Scientist: The binder covers a mostly helical surface, bordered by strands, on a general secretion pathway GspH domain-containing protein from Oceanospirillaceae.

The target sequence is: MSLVVMGILFTGGYTALRNYTPNEDVRLMAHQLQSSLLMTRSEAVKRNEDVFMIPSTEGYTGGWAISSNENRSFEDCIDSSPEDDCLYVFQNDRPVKLSGLSGDVKYNRQGRIPLTTSDIEIVICDKDESSYVTKRTIQVSSNGFPKIISEGNCEP

The starting design, a minibinder of 64 residues, is: RIIIIITIIYNTIRRSILNRMDEVEERIEEREIREREIERLALISIEIDYIYDRTIRILIRLLR

Predicted starting complex, target first:
């Protein structure tokens, strides 16, 4: 009797894991970006100074660095022994695509993104933009909190 | 062998944290409480990533 129950549970787990790899990649990336933005915000508040999220040369699709020095590049934070102002580095090796944002994200010491842009919206999809993959959008409002919106599919 | 075990533990912890973050988004309706809990879980996730990366680098150096 218990072997049948175990078999049902394994089948459900394996199928979900194997069939949703692109969905899982997008989900993981959305959480990674949200966590990184929250770290940038937290460090800016803790340090009472501006802290920056800086994209790779391939844009945010390739990853980003978090630094208190706006002149640091992504490559500076990867290449050497830790620079004191390179707080975190993420290198993306998943087949996902981030669009909607270019340039640095600055959090000020109040934990907000100052200003000329009231809202930032980043769309995360799989590389092939498959219609069965759930689109994840990160919106950062003027109060600085990055919210994940999981609506729609990644079709072109 | 030991690296594989550490990687499995890391992935399990990471997945658990992500599932908790999704659960907070779905269940907690009050915005202030929800945002605080998500921020806490996100910072924990970043700390776990640091620990994993450092542990793996140390183990690779020791194996040489």
């Amino acid at each position: 009797m218990s072997l049948v129950v175990m078999g049902i549970l394994f089948t459900g787990g394996y199928t979900a894991l194997r069939n949703y790899t692109p969905n899982e990649d997008v989900r993981l990336m959305a959480h990674q970006l949200q966590s990184s933005l929250l770290m940038t915000r937290s460090e800016a508040v803790k340090r009472n100074e501006d802290v920056f999220m800086i994209p790779s040369t391939e844009g945010y699709t390739g990853g980003w660095a978090i630094s208190s020095n706006e002149n640091r590049s992504f490559e500076d934070c990867i290449d050497s022994s830790p620079e004191d102002d390179c707080l975190y580095v993420f290198q993306n090796d998943r087949p996902v695509k981030l669009s909607g944002l270019s340039g640095d994200v600055k959090y000020n010491r109040q934990g907000r993104i100052p200003l000329t842009t009231s809202d930032i919206e980043i769309v995360i999809c799989d590389k092939d933009e498959s219609s069965y993959v759930t689109k994840r959008t990160i919106q950062v409002s003027s109060n600085g909190f990055p919210k994940i919106i999981s609506e729609g599919n990644c079709e072109p | 062998r030991i690296i594989i075990i550490i990687t499995i533990i890391y992935n399990t912890i990471r997945r658990s944290i992500l599932n908790r973050m999704d659960e907070v988004e779905e269940r907690i309706e009050e915005r202030e409480i929800r945002e605080r809990e998500i921020e806490r879980l996100a910072l924990i996730s970043i700390e776990i990533d640091y620990i994993y990366d450092r542990t793996i680098r140390i183990l690779i150096r020791l194996l040489r």

How do they fit together?

Colleague: The binder's first helix lies against target R27, L28 and H31. Its second runs from target F145, past L38 and M39, to Y88. All the structures and outcomes we discuss are computed, not measured.

Scientist: The first candidate changes the binder from R to Y at position 14 and Y to R at position 50. What happens?

Colleague: It comes out ahead of the start in the prediction, so both mutations carry forward. Binder R14 sits near the similarly charged target R94, whereas tyrosine rests against target L28 and hydrogen-bonds to Q32, plausibly replacing repulsion with a useful fit. Binder R50 gives up target M39 but keeps the contact with Y88 and the hydrogen bond to the L87 backbone. Binder R15 and S45 also engage target E24 and S35, respectively. Neither mutation can claim the credit alone.

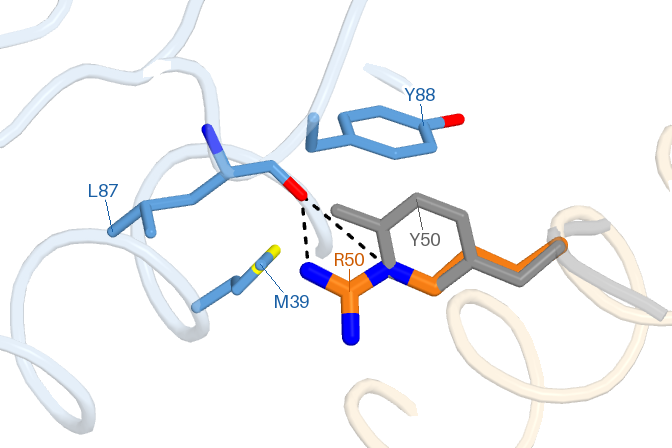
Y to R at position 50, with the old side chain gray, the new one orange, and target M39, L87 and Y88 blue. Here and below, any dashes link polar atoms that lie close in one sampled model; some don't hold up in repeat predictions, and the text doesn't count them.

Scientist: What about R to G at position 1?

Colleague: That is predicted to bind more tightly and becomes the best design so far. Neither residue at this terminal loop position makes lasting contact with the target. Binder R15 is no longer close to the positive target R27, but the contacts offer no direct explanation.

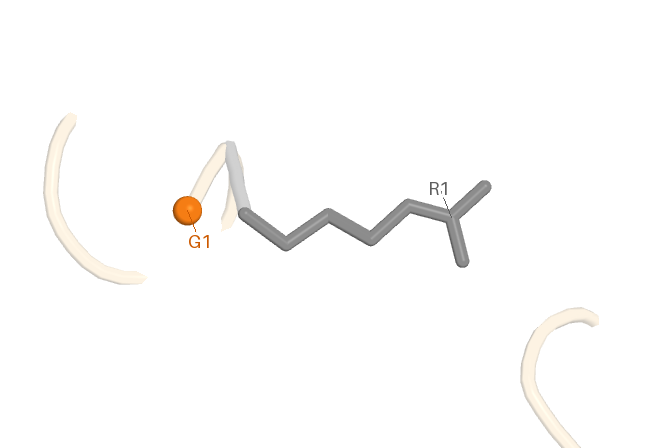
R to G at position 1, with no target residue near enough to draw.

Scientist: And D to N at position 22 with E to D at position 35?

Colleague: The pair falls far behind in the prediction. Binder N22 keeps the hydrogen bond to target H31 but, being neutral, loses aspartate's salt bridge to R27. The shorter binder D35 still meets target F145, and binder R15 again approaches target R27. I suspect the lost charge pairing, though this candidate doesn't isolate it.

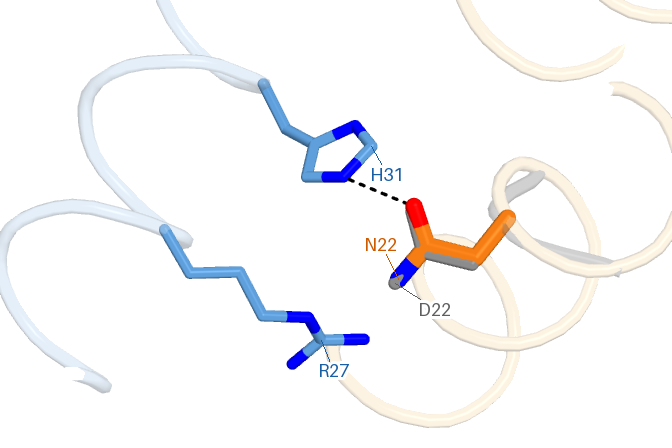
D to N at position 22, beside target R27 and H31.

Scientist: How does R to N at position 31 fare with E to R at position 35?

Colleague: It comes out far behind, and the prediction cannot place the binder reliably. Beforehand, binder R31 only grazes target S141 and N143, while binder E35 lies against target F145. Reversing that charge may be disruptive, but there are no trustworthy new contacts to judge from.

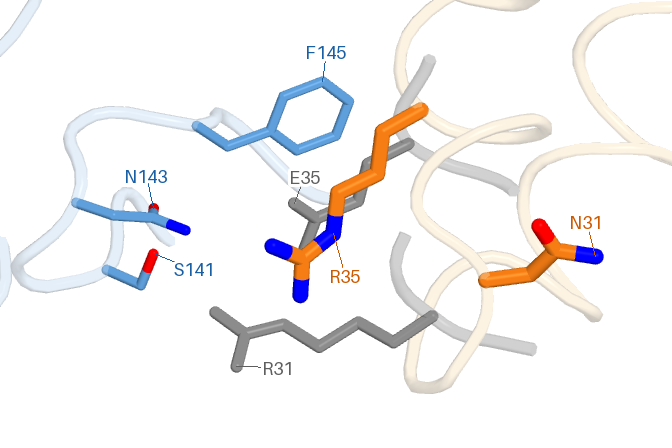
E to R at position 35 and R to N at position 31, near target S141, N143 and F145.

Scientist: What does R to E at position 15 do?

Colleague: Predicted binding is about the same, so arginine stays. Binder R15 forms a salt bridge with target E24. Glutamate pairs with target R27 instead, but faces E24 with a like charge, and binder Y14 and L18 lose their packing against target L28. With opposite target charges side by side, gains and losses may cancel.

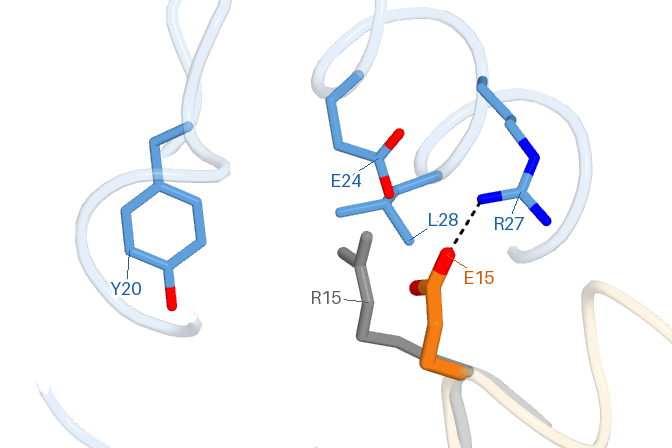
R to E at position 15, among target Y20, E24, R27 and L28.

Scientist: Suppose we take I to T at position 8 and D to N at position 49?

Colleague: This candidate comes out ahead in the prediction, and both mutations join the best design so far. Binder D49 touches and hydrogen-bonds to target Y88, while N49 bonds to target Q32 instead. Two amides can pair well, since each both donates and accepts hydrogen bonds. Binder position 8 has no persistent contact either way, yet it could still contribute. The gain comes despite binder R15 returning near target R27.

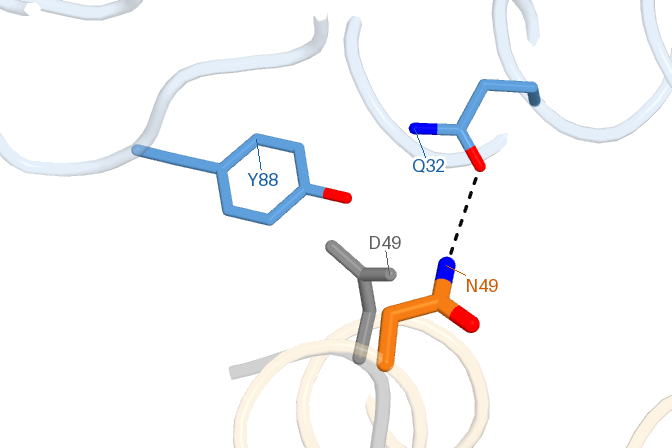
D to N at position 49, with target Q32 and Y88.

Scientist: What follows from N to V at position 19 and M to I at position 21?

Colleague: The binder is predicted to bind more weakly. Valine's side chain cannot make the hydrogen bond that binder N19 offers target R27, and it hardly reaches that residue. Binder I21 rests on target H31 as methionine does, but binder Y14 loses its bond to target Q32. The missing hydrogen bonds are a plausible cause.

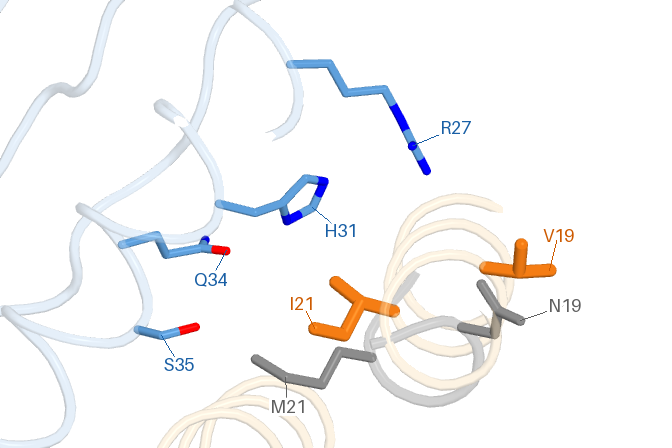
M to I at position 21 and N to V at position 19, near target R27, H31, Q34 and S35.

Scientist: And E to D at position 35 together with E to T at position 39?

Colleague: They come out roughly level in the prediction and aren't kept. Binder D35 holds on to target F145. Binder T39 still touches target L38 but lacks glutamate's salt bridge to R41, which therefore seems dispensable. Tolerance of D35 here also points toward binder position 22 as the trouble in the earlier pairing.

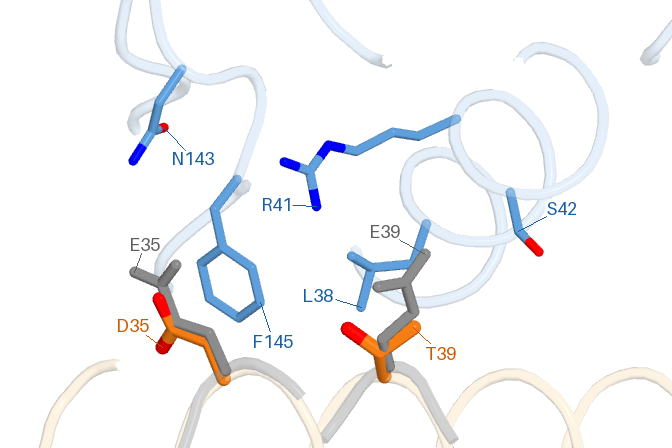
E to T at position 39 and E to D at position 35, with target L38, R41, S42, N143 and F145.

Scientist: How about R to W at position 50?

Colleague: Tryptophan comes out behind in the prediction. Binder R50 lies along target Y88 and hydrogen-bonds to the L87 backbone, whereas tryptophan merely brushes L87. Binder N49 loses its bond to target Q32, and binder Y14 its packing on target L28, although binder E35 gains a bond to target N143. The starting tyrosine makes both of arginine's contacts, so the problem may be tryptophan's particular shape rather than aromatic rings generally.

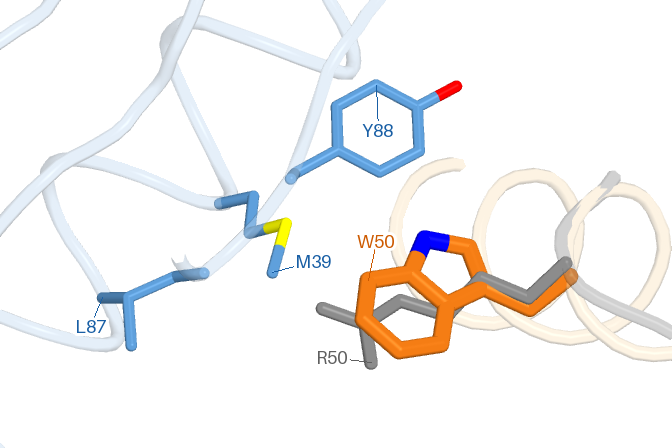
R to W at position 50, beside target M39, L87 and Y88.

Scientist: What happens with Y to D at position 14?

Colleague: It is predicted to bind far more weakly. The short aspartate scarcely reaches target L28 and loses tyrosine's hydrogen bond to Q32. Binder R15 also stops packing against target E24, and binder S45 loses its bond to target S35. This single mutation suggests that the site suits a large ring with a polar tip, able to cover leucine while reaching glutamine.

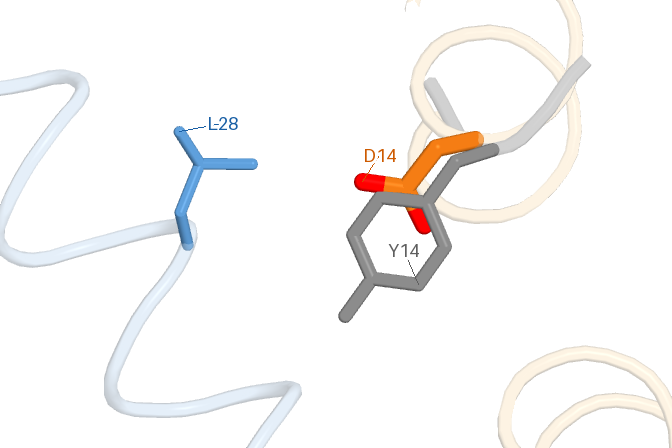
Y to D at position 14, near target L28, with the old binder overlaid on the new pose.

Scientist: And A to I at position 42 with R to F at position 50?

Colleague: That lands far behind in the prediction, with no dependable bound arrangement. Binder A42 nestles against target S35 and L38, where a branched isoleucine may not fit. Phenylalanine also cannot supply arginine's hydrogen bond to the target L87 backbone. Either change, or both, could be responsible.

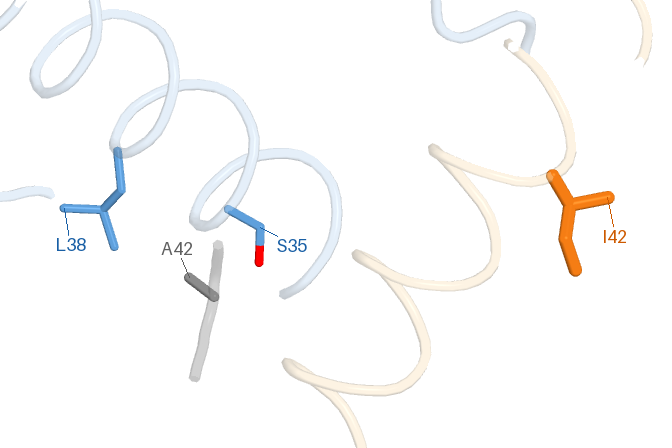
A to I at position 42, near target S35 and L38, with the candidate overlaid on the earlier design's pose.

Scientist: What comes of E to K at position 25?

Colleague: There is little change in predicted binding, and glutamate stays. Binder E25 only skims target K147, while lysine reaches the backbone of target I148 with a hydrogen bond. At the interface's edge, such a bond may do little more than replace one with water.

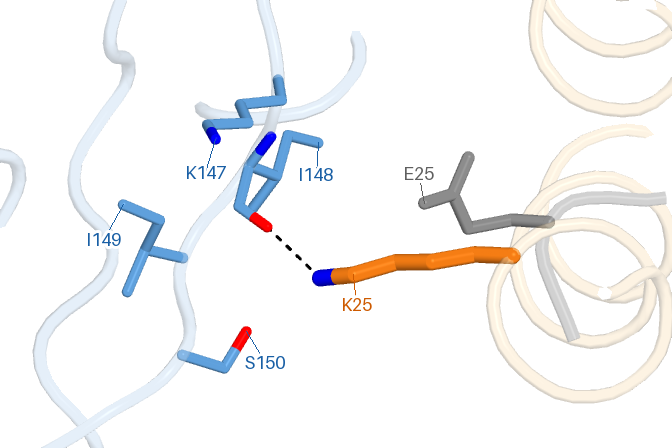
E to K at position 25, alongside target K147, I148, I149 and S150.

Scientist: How do M to I at position 21 and L to F at position 43 compare?

Colleague: Together they come out behind the best design so far in the prediction. Binder position 21 keeps its contact with target H31. Binder L43 sits against target M39 and S42, but phenylalanine trades M39 for L38, while binder E39 and A42 lose their packing on that leucine. The ring may crowd its neighbors. Still, both candidates carrying I21 fall behind, so it remains a suspect.

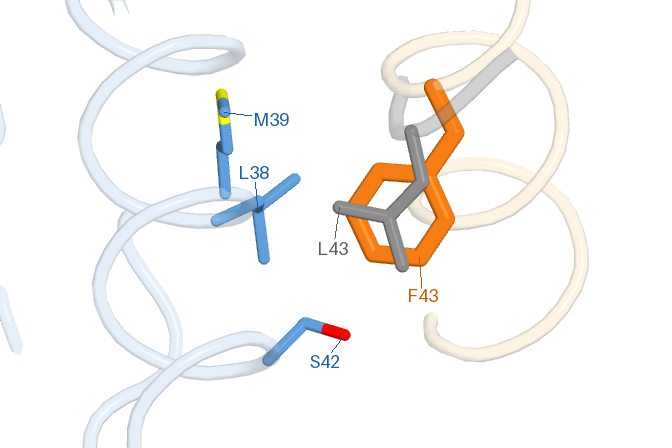
L to F at position 43, with target L38, M39 and S42.

Scientist: What about E to N at position 39?

Colleague: It is predicted to bind about as tightly, and isn't adopted. Asparagine loses the salt bridge to target R41 and most of the contact with L38. As with threonine, this suggests that the charge pair adds little overall, perhaps because water serves those charges nearly as well.

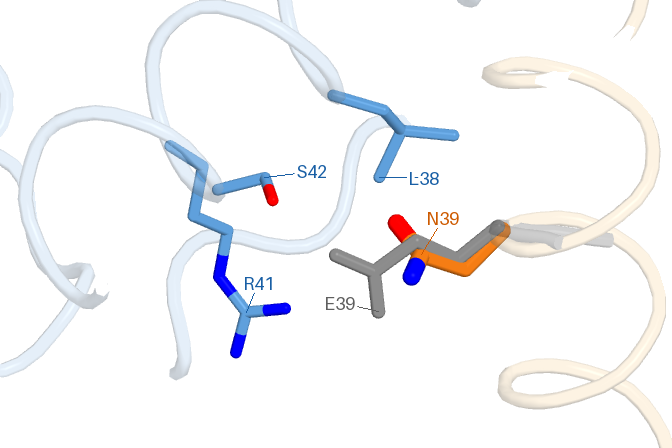
E to N at position 39, near target L38, R41 and S42.

Scientist: And I to L at position 38 with E to P at position 39?

Colleague: The prediction puts that far behind. The new leucine keeps target F145 and adds target L38, while proline abandons glutamate's partners, target L38 and R41, for F145. Binder T7, N11 and E25 gain contacts with target L17, Y20 and Q34, respectively, but binder Y14 loses its bond to target Q32, and binder R15 its packing on target E24. Proline lacks the backbone hydrogen a helix relies on, so it may distort the second helix and shift the binder, though leucine's part is unresolved.

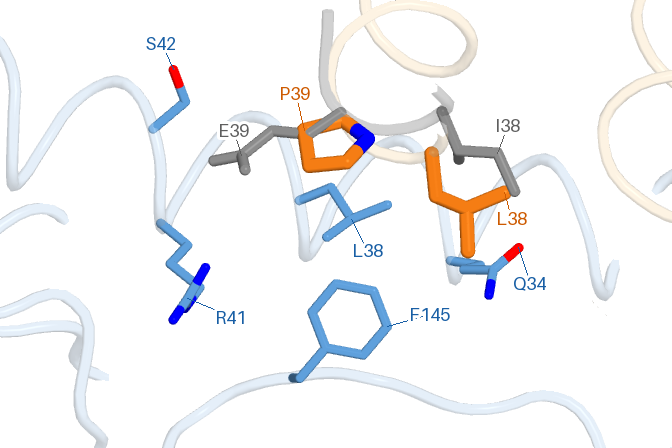
I to L at position 38 and E to P at position 39, among target Q34, L38, R41, S42 and F145.

Scientist: What do R to K at position 15 and I to F at position 38 give?

Colleague: Much weaker predicted binding, and no convincing placement on the target. Binder R15 both lies against target E24 and pairs with its charge, while binder I38 meets target F145. Lysine keeps the charge and phenylalanine the hydrophobic character, so shape may matter, but I can't say at which position.

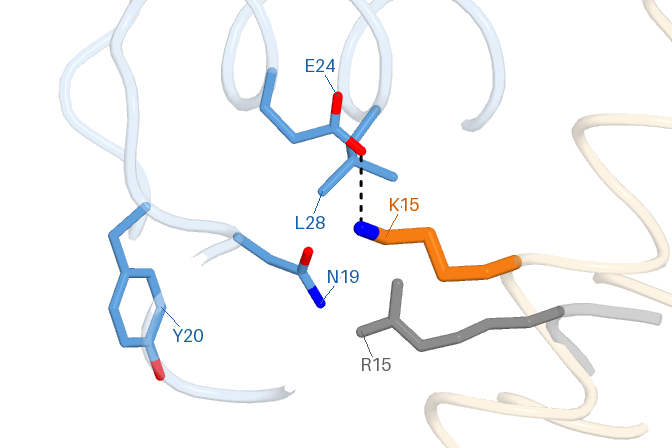
R to K at position 15, beside target N19, Y20, E24 and L28.

Scientist: How about I to Q at position 38 with R to N at position 50?

Colleague: This candidate comes out far behind in the prediction, and its position on the target is uncertain. Glutamine puts a polar group where isoleucine meets target F145, and asparagine may be too short to replace arginine at target L87 and Y88. Both ideas rest only on the old contacts.

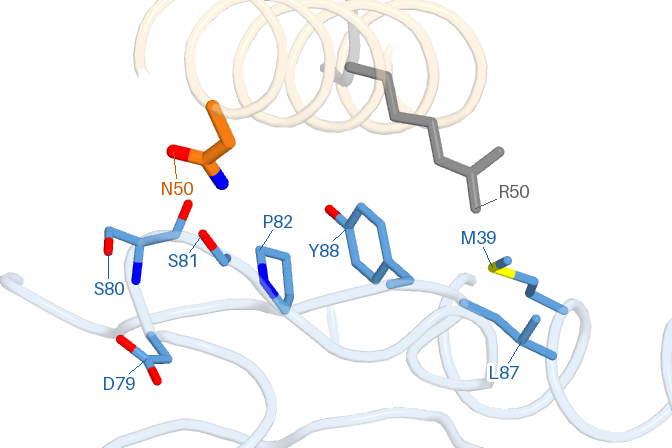
R to N at position 50, overlaid on the earlier design's pose, with target residues including M39, L87 and Y88.

Scientist: Which design is best overall?

Colleague: The one carrying G1, T8, Y14, N49 and R50. It is predicted to bind far more tightly than the start, with a confidently modelled interface.

Its sequence is: GIIIIITTIYNTIYRSILNRMDEVEERIEEREIREREIERLALISIEINRIYDRTIRILIRLLR

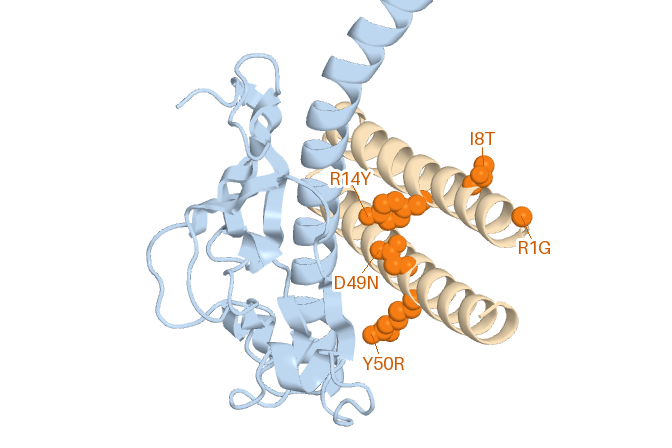
The final complex, with the target pale blue, the binder pale orange, and side chains that differ from the start as orange spheres.

Scientist: So what does this target want from a binder?

Colleague: On the binder's first helix, the predictions most clearly favor tyrosine at 14, spanning target L28 and Q32. Paired mutations suggest keeping an acid at 22 and a hydrogen-bonding side chain at 19 for target R27, while the hydrophobic binder L18 and M21 cover target H31.

On the second helix, they favor isoleucine at 38 against target F145, a small residue at 42, leucine at 43 against target M39, and an amide at 49 for target Q32, all inferred from paired changes. At 50, arginine's long, flexible hydrogen-bond donor appears to suit target L87 and Y88. Binder positions 15, 25 and 39 tolerate some changes of charge.

The predictions argue against aspartate at 14 and tryptophan at 50. More tentatively, they discourage losing the charge at 22, arginine at 35, extra bulk at 38, 42 or 43, a polar residue at 38, and proline within the second helix.